Researcher: The target is RuvC, a crossover junction endodeoxyribonuclease from Aquificota, and the binder is a minibinder of 82 residues.
Target sequence: MVLGIDPGSICMGYAILSFQQVRLASGTLKLGKKRSLAEKTAAVFTLVKALIQEHGVQEVAMEEFFYHKDPRALARISHCRGAAMAAAALEGIPVFEYSPMDVKKAVVGYGHATKEQVAWMLRQTFSLPDKLSPDETDALAVALCHLTQQHRLELLGQGC
Starting binder: SDARAAEVLSVLIMQARMQVKGQRMAKGNGVTPDDVLDTVEMLQEKLSAAENSPAYAGQADLIEELGELVKQAEELLEEMMQ

Folding the sequences together gives this model.
């Protein structure tokens, strides 16, 4: 099982993808604007730990984050990312990060795709309902990116 | 194992279908010939690796399917170069 995570300052998306490419679960954690940073990081840590334990997660994937125009939002997102990583580390689960361009290339074949194009491709590929939230599709996209990268390395004779 | 080999090839086939479809849909809208060439080269390398590996010898049907997707990627590249 691969757990994809899309941490945000207001909402966190998650998706669990099997190695057979089946979406097993997805959802969002609403962090809200009114929670303290400590409360947000605790909620993220608790959810990620629970998802790892409940679904037998073996690997965690998340998108790299390099830019936000609001430095306070960047700091909050970074702390939530750290909470997710800490939960995975304490469960003995490796964490992998992917650039937004790599995620888009993996899903739709070019790095300048829109989020809408990525979401559409995922809905077609997994026969997903149209009501899946953008946070969930972003989390599924990074999980799929990870799955394709790991199987690519295995096919090439364990170049890793 | 045969089950693991089939799993690896099935993921690659899914990725190939997604990339070729995504690039065809975005043809003329930000997809470049270099994007498609990267896909062609990646798929050709993976097809050659599978064809030449004893670990994948039992997967002829999936290797054939991958070969068809390589041809589709090559056709898209040719269309963009015209």
């Amino acid at each position: 099982m691969v757990l994809g995570i899309d941490p945000g300052s207001i909402c966190m998306g998650y998706a669990i993808l099997s190695f057979q490419q089946v979406r097993l679960a997805s959802g969002t954690l609403k962090l809200g604007k009114k929670r303290s940073l400590a409360e947000k990081t605790a909620a993220v840590f608790t959810l990620v730990k629970a998802l790892i334990q409940e679904h037998g997660v073996q690997e965690v994937a998340m998108e790299e984050f390099f830019y936000h125009k609001d430095p306070r939002a960047l700091a909050r997102i970074s702390h939530c990312r750290g909470a997710a990583m800490a939960a995975a580390a304490l469960e003995g689960i490796p964490v992998f990060e992917y650039s937004p361009m790599d995620v888009k290339k993996a899903v739709v074949g070019y790095g300048h795709a829109t989020k809408e194009q990525v979401a559409w491709m995922l809905r077609q590929t997994f026969s997903l309902p149209d009501k899946l939230s953008p946070d969930e599709t972003d989390a599924l996209a990074v999980a799929l990116c990870h799955l394709t990268q790991q199987h690519r390395l295995e096919l090439l004779g364990q170049g890793c | 194992s045969d089950a693991r080999a089939a799993e690896v090839l099935s993921v690659l086939i899914m990725q190939a279908r997604m990339q070729v479809k995504g690039q065809r849909m975005a043809k003329g809208n930000g997809v470049t010939p270099d994007d498609v060439l990267d896909t062609v080269e990646m798929l050709q390398e993976k097809l050659s690796a599978a064809e030449n590996s004893p670990a994948y010898a039992g997967q002829a049907d999936l290797i054939e399917e991958l070969g068809e997707l390589v041809k589709q990627a090559e056709e898209l590249l040719e269309e963009m170069m015209q």

Modeller: Every structure and outcome here is computed, not measured, so real binding could turn out differently from what the model predicts.

Researcher: The first design carries G22→I. What does that glycine do, and what happens when it becomes isoleucine?

Modeller: G22 is in the binder's first helix, where it makes only slight contact with the target's V108, Y110 and M121. With isoleucine, the design is much less likely to bind, by the model, and the starting design remains the running best. The prediction no longer settles on one way of docking, so there are no new contacts to read. Glycine has no side chain, so a likely reason is that isoleucine brings bulk to a spot with little room for it.

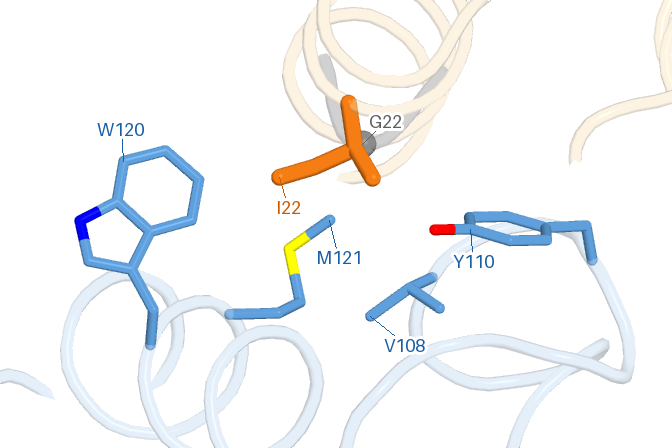
G22→I in close-up, with the old residue in gray, the new side chain in orange and the target's V108, Y110, W120 and M121 in blue. In every panel, a dashed line is a polar contact in that particular model; a bond that most other predictions lack is treated as absent in the text.

Researcher: Next is M18→V, also in helix 1. What does the methionine reach?

Modeller: M18 lies against four target residues: V107, M121, T125 and L144. Predicted binding is far weaker with valine, and the starting design still stands. Again the model can't place the binder with confidence. Valine is also nonpolar but shorter, so it probably fails to fill the space that methionine occupies among those four residues.

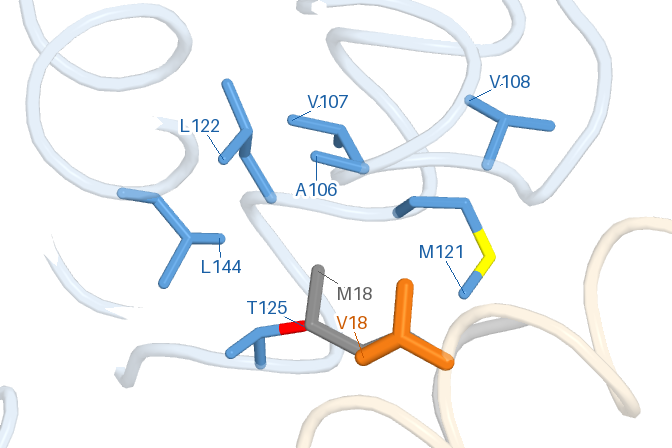
M18→V in close-up, with the target's A106, V107, V108, M121, L122, T125 and L144.

Researcher: One position along is Q19→E. The two side chains are almost the same size, so what is at stake?

Modeller: Mainly charge. The side chain of Q19 hydrogen-bonds to the backbone of the target's K105, and it also rests against G109. Substituting glutamate is expected to hurt binding badly, so the running best is unchanged. No reliable docked arrangement comes out of the prediction, which means the fate of the hydrogen bond can't be checked. As the shapes are so alike, the added negative charge is the likeliest culprit.

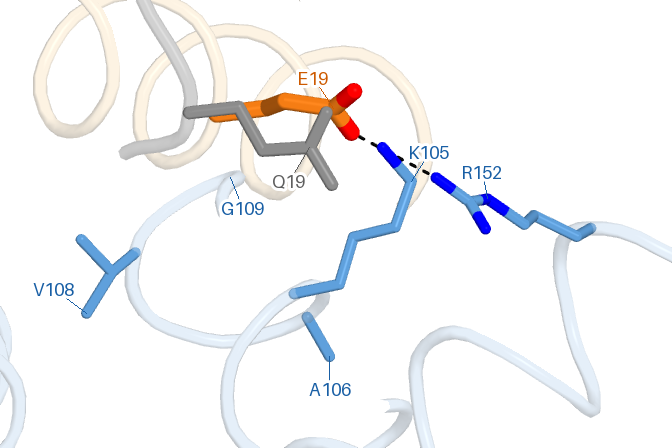
Q19→E in close-up, with the target's K105, A106, V108, G109 and R152.

Researcher: Now to the second helix, with M42→Q. Does M42 touch the target?

Modeller: It has no lasting contact with the target in the starting design. Even so, computed binding goes up by a large margin, and the design with Q42 becomes the running best. Glutamine has no steady target contact of its own either. The differences appear in helix 1, where L9 now packs on L155, V11 on F19 and M14 on F126, while V11 and M14 both let go of Q21. These shifts accompany the gain, but the contacts don't show how position 42 would cause them.

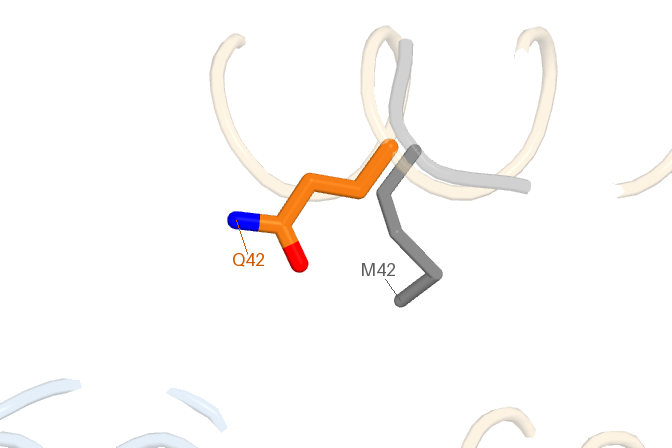
M42→Q in close-up, with no target residue near enough to be drawn.

Researcher: With Q42 in place, the next substitution is K46→N. What surrounds that lysine?

Modeller: K46, in helix 2, lies against the target's R152 and L155. Lysine and arginine are both positively charged, and the two sit close together in the starting design. The asparagine version is more likely to bind, by the model, so it replaces the running best, which now has both Q42 and N46. N46 still packs on R152 and L155 and adds a hydrogen bond to R152. Q42 now rests on R152 too, and L12 gains T148, though V11 loses F19. A plausible reason is that a neutral, polar side chain suits R152 better than a second positive charge.

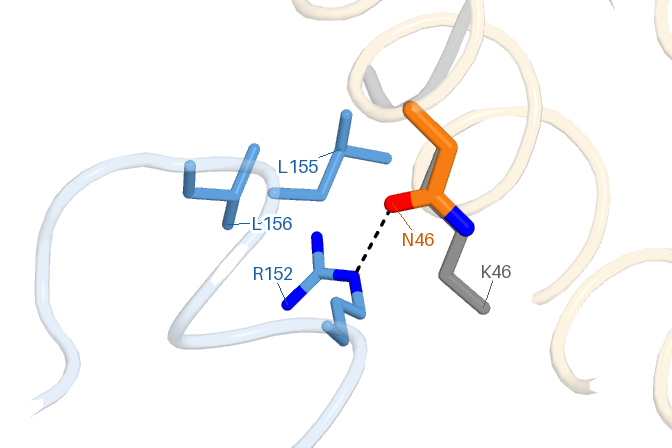
K46→N in close-up, with the target's R152, L155 and L156.

Researcher: Back in helix 1, L9→Y puts an aromatic ring where a leucine was. What does L9 contribute?

Modeller: It packs on the target's L155. Predicted binding is weaker with tyrosine, and the running best keeps its leucine. Y9 still touches L155, and no other contact is recorded as changing, so the contacts don't account for the drop. Tyrosine is larger and carries a polar hydroxyl, and either feature might matter.

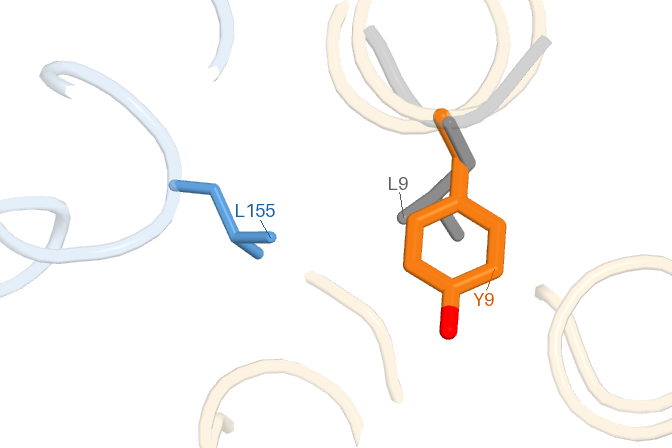
L9→Y in close-up, with the target's L155.

Researcher: What about A50→S, a small residue for a small residue in helix 2?

Modeller: A50 only grazes L155. The model sees almost no difference between this design and the running best, which is left as it was. S50 makes the same light contact. Elsewhere V8 picks up L155, while L12 loses T148 and M18 loses V107. One added hydroxyl at the fringe of the interface probably has little to act on.

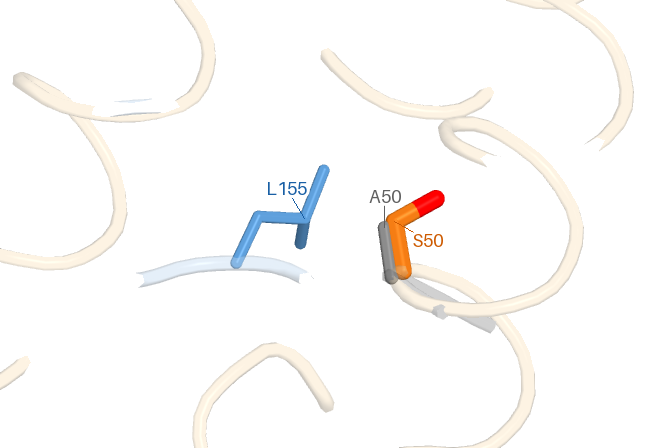
A50→S in close-up, with the target's L155.

Researcher: D35→N removes a negative charge at the other end of the interface. Which target residue is next to it?

Modeller: Y110, in a loop of the target, and D35 packs against it. Computed binding stays about level, so the substitution isn't carried forward. N35 packs on Y110 just as the aspartate did. The two side chains are close in size, which suggests that the contact relies on shape more than on charge.

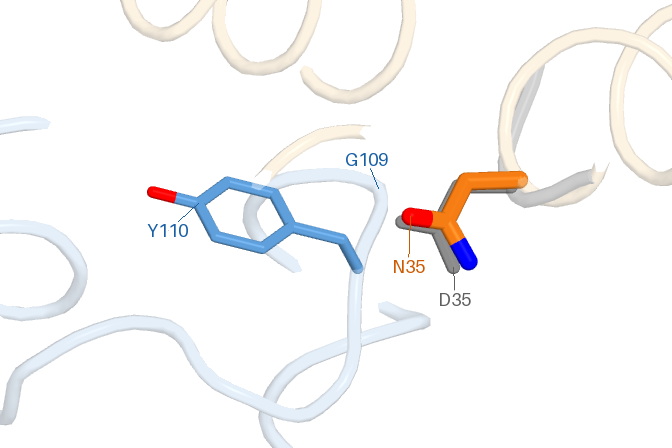
D35→N in close-up, with the target's G109 and Y110.

Researcher: A49→G takes away a methyl group in helix 2. Was that methyl in use?

Modeller: Yes, A49 packs on both L155 and L156. Yet this design is about as likely to bind as the running best, by the model, and the alanine stays. G49 has only faint contact with the two leucines, and M18 loses V107 as well. The methyl is small, so its share of the predicted binding is probably small too.

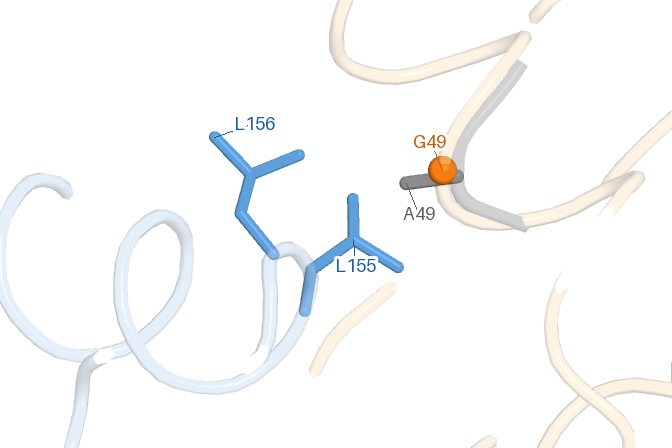
A49→G in close-up, with the target's L155 and L156.

Researcher: E45→R reverses a charge near R152. What does the glutamate do there?

Modeller: E45 forms a salt bridge with the target's R152 and packs on L156. Despite that, predicted binding hardly moves, and the running best stands. R45 loses the salt bridge and just grazes L156. N46 also gives up its hydrogen bond to R152, but Q42 gains one. That exchange may offset part of the loss. It also shows that an extra positive charge in this area isn't always costly in the predictions.

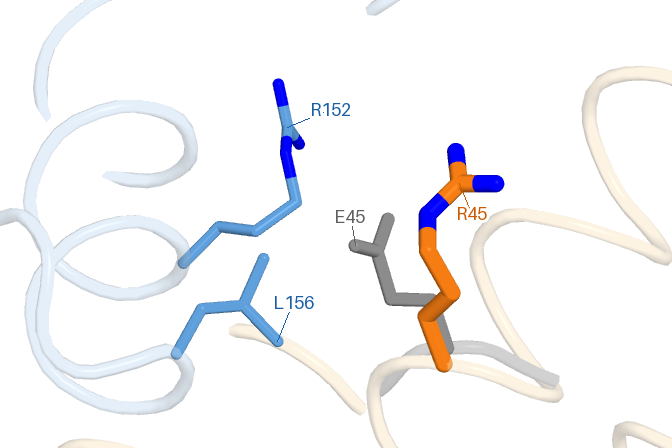
E45→R in close-up, with the target's R152 and L156.

Researcher: L12→W goes to the middle of helix 1. What does the leucine hold on to?

Modeller: Four target residues: T148, H151, R152 and L155. Tryptophan is expected to hurt binding severely, so L12 is retained. Of those four contacts, W12 keeps only the one with R152, although V8 gains L155. The ring system is much larger than leucine, and probably too large for this space.

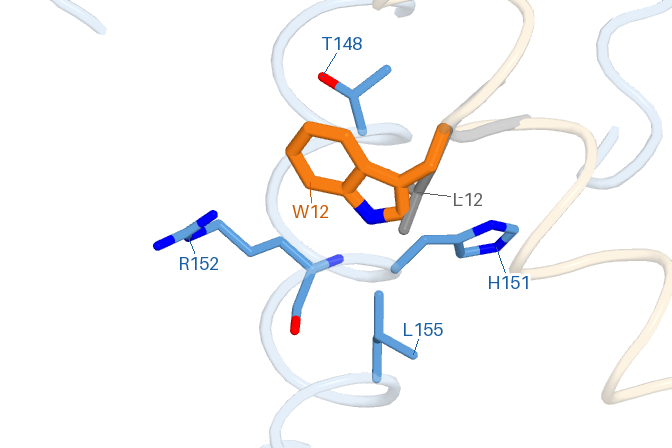
L12→W in close-up, with the target's T148, H151, R152 and L155.

Researcher: At the edge of the same helix, E7→Y swaps a charged side chain for an aromatic one. What would be given up?

Modeller: E7 packs on F19 and Q20 in a target loop, and its side chain hydrogen-bonds to the backbone of Q20. The predicted change in binding is negligible, and the running best isn't replaced. Y7 still packs on F19 and Q20 and adds H151, but the hydrogen bond is gone, and M18 loses V107. Wider packing by the ring may roughly balance the lost polar contact.

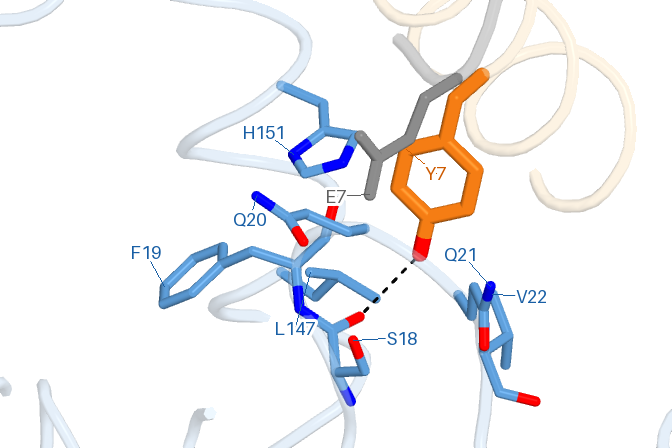
E7→Y in close-up, with the target's S18, F19, Q20, Q21, V22, L147 and H151.

Researcher: V8→D puts a negative charge beside the target's E154. What does V8 touch to begin with?

Modeller: It packs on H151 and E154. Once more, computed binding is about the same, and the valine stays in the running best. D8 hydrogen-bonds to H151 but no longer packs on E154. R4 loses its salt bridge with E154 and L12 loses T148, while V11 regains F19. The new polar contact with H151 may make up for some of what goes.

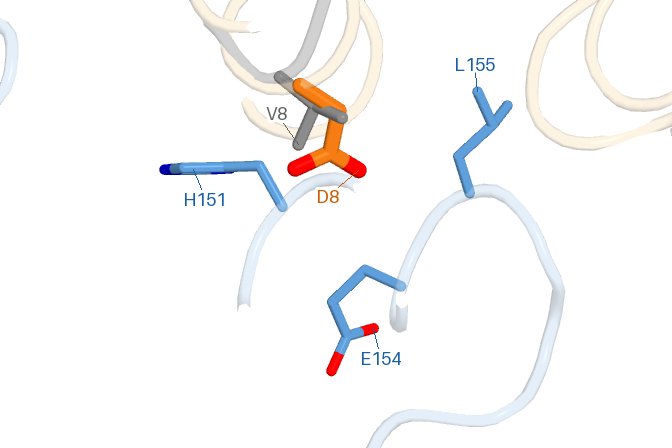
V8→D in close-up, with the target's H151, E154 and L155.

Researcher: Returning to position 12, L12→N tests a smaller, polar side chain. How does it compare with leucine?

Modeller: Leucine's partners are T148, H151, R152 and L155. With asparagine, the design is far less likely to bind, by the model, and the running best holds. N12 hydrogen-bonds to the backbone of H151 and packs on L153, but all four leucine contacts disappear. R4 and E7 turn towards H151, while R4 loses its salt bridge with E154, V8 loses E154 and L9 loses L155. A polar side chain probably can't replace the nonpolar packing here, even with a hydrogen bond.

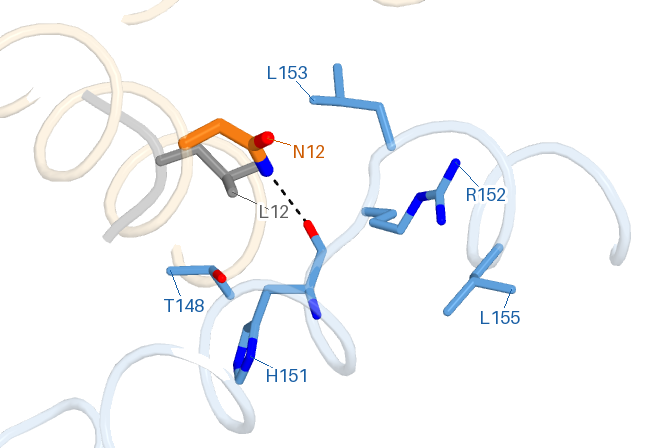
L12→N in close-up, with the target's T148, H151, R152, L153 and L155.

Researcher: And L12→I, which has the same atoms in a different branching pattern?

Modeller: The starting point is the same set of four contacts. Here predicted binding is nearly unchanged, and leucine remains in the running best. I12 packs on H151 and R152 but not on T148 or L155. V8 gains L155, and V11 trades L147 for F19. Isoleucine matches leucine in size and greasiness, which is probably why it's tolerated.

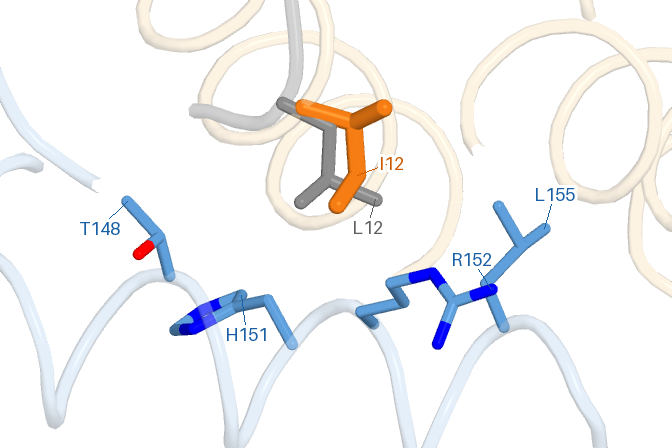
L12→I in close-up, with the target's T148, H151, R152 and L155.

Researcher: L12→F is aromatic, but smaller than tryptophan. Where does it fall?

Modeller: Judged against leucine and its four partners, predicted binding is weaker, though the drop is less severe than with tryptophan. The running best is unchanged. F12 still packs on H151, R152 and L155 but misses T148. L9 also loses L155, and N46 no longer packs on R152. Excess bulk is again the likely problem.

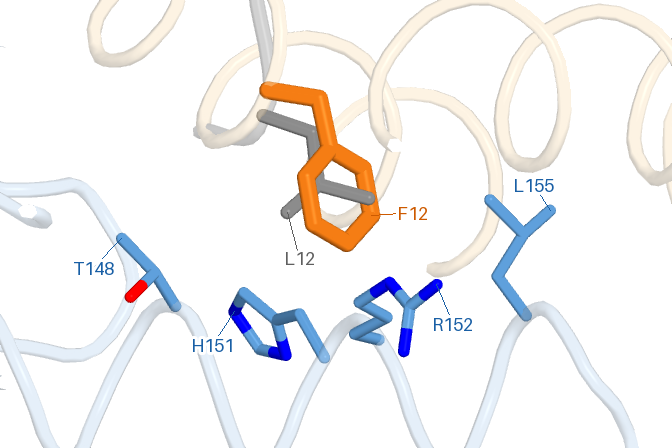
L12→F in close-up, with the target's T148, H151, R152 and L155.

Researcher: Which design is the overall best, then?

Modeller: The one with M42→Q and K46→N, whose predicted binding is far stronger than that of the starting design.
Final binder: SDARAAEVLSVLIMQARMQVKGQRMAKGNGVTPDDVLDTVEQLQENLSAAENSPAYAGQADLIEELGELVKQAEELLEEMMQ

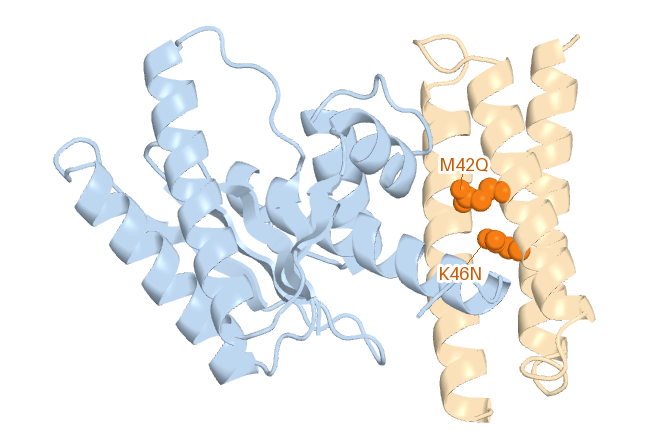
The whole final complex, with the target in pale blue, the binder in pale orange and the side chains of Q42 and N46 as orange spheres.

Researcher: What does this target want from a binder?

Modeller: The predictions favor a first helix that carries most of the interface. Position 12 needs a nonpolar side chain of leucine's size: isoleucine does about as well, while phenylalanine, tryptophan and asparagine all do worse. Position 18 favors methionine over the shorter valine, and position 9 favors leucine over tyrosine. Position 19 should stay a neutral glutamine, and position 22 should stay glycine, as bulk there is expected to hurt.

In helix 2, asparagine beats lysine at position 46, beside R152. Glutamine beats methionine at 42, for reasons the contacts leave open. Positions 7, 8, 35, 45, 49 and 50 each tolerate the one substitution tried, so a visible contact there, even a salt bridge, isn't proof of a large predicted contribution. Above all, the predictions advise against oversized or polar side chains at position 12, and against a negative charge at 19.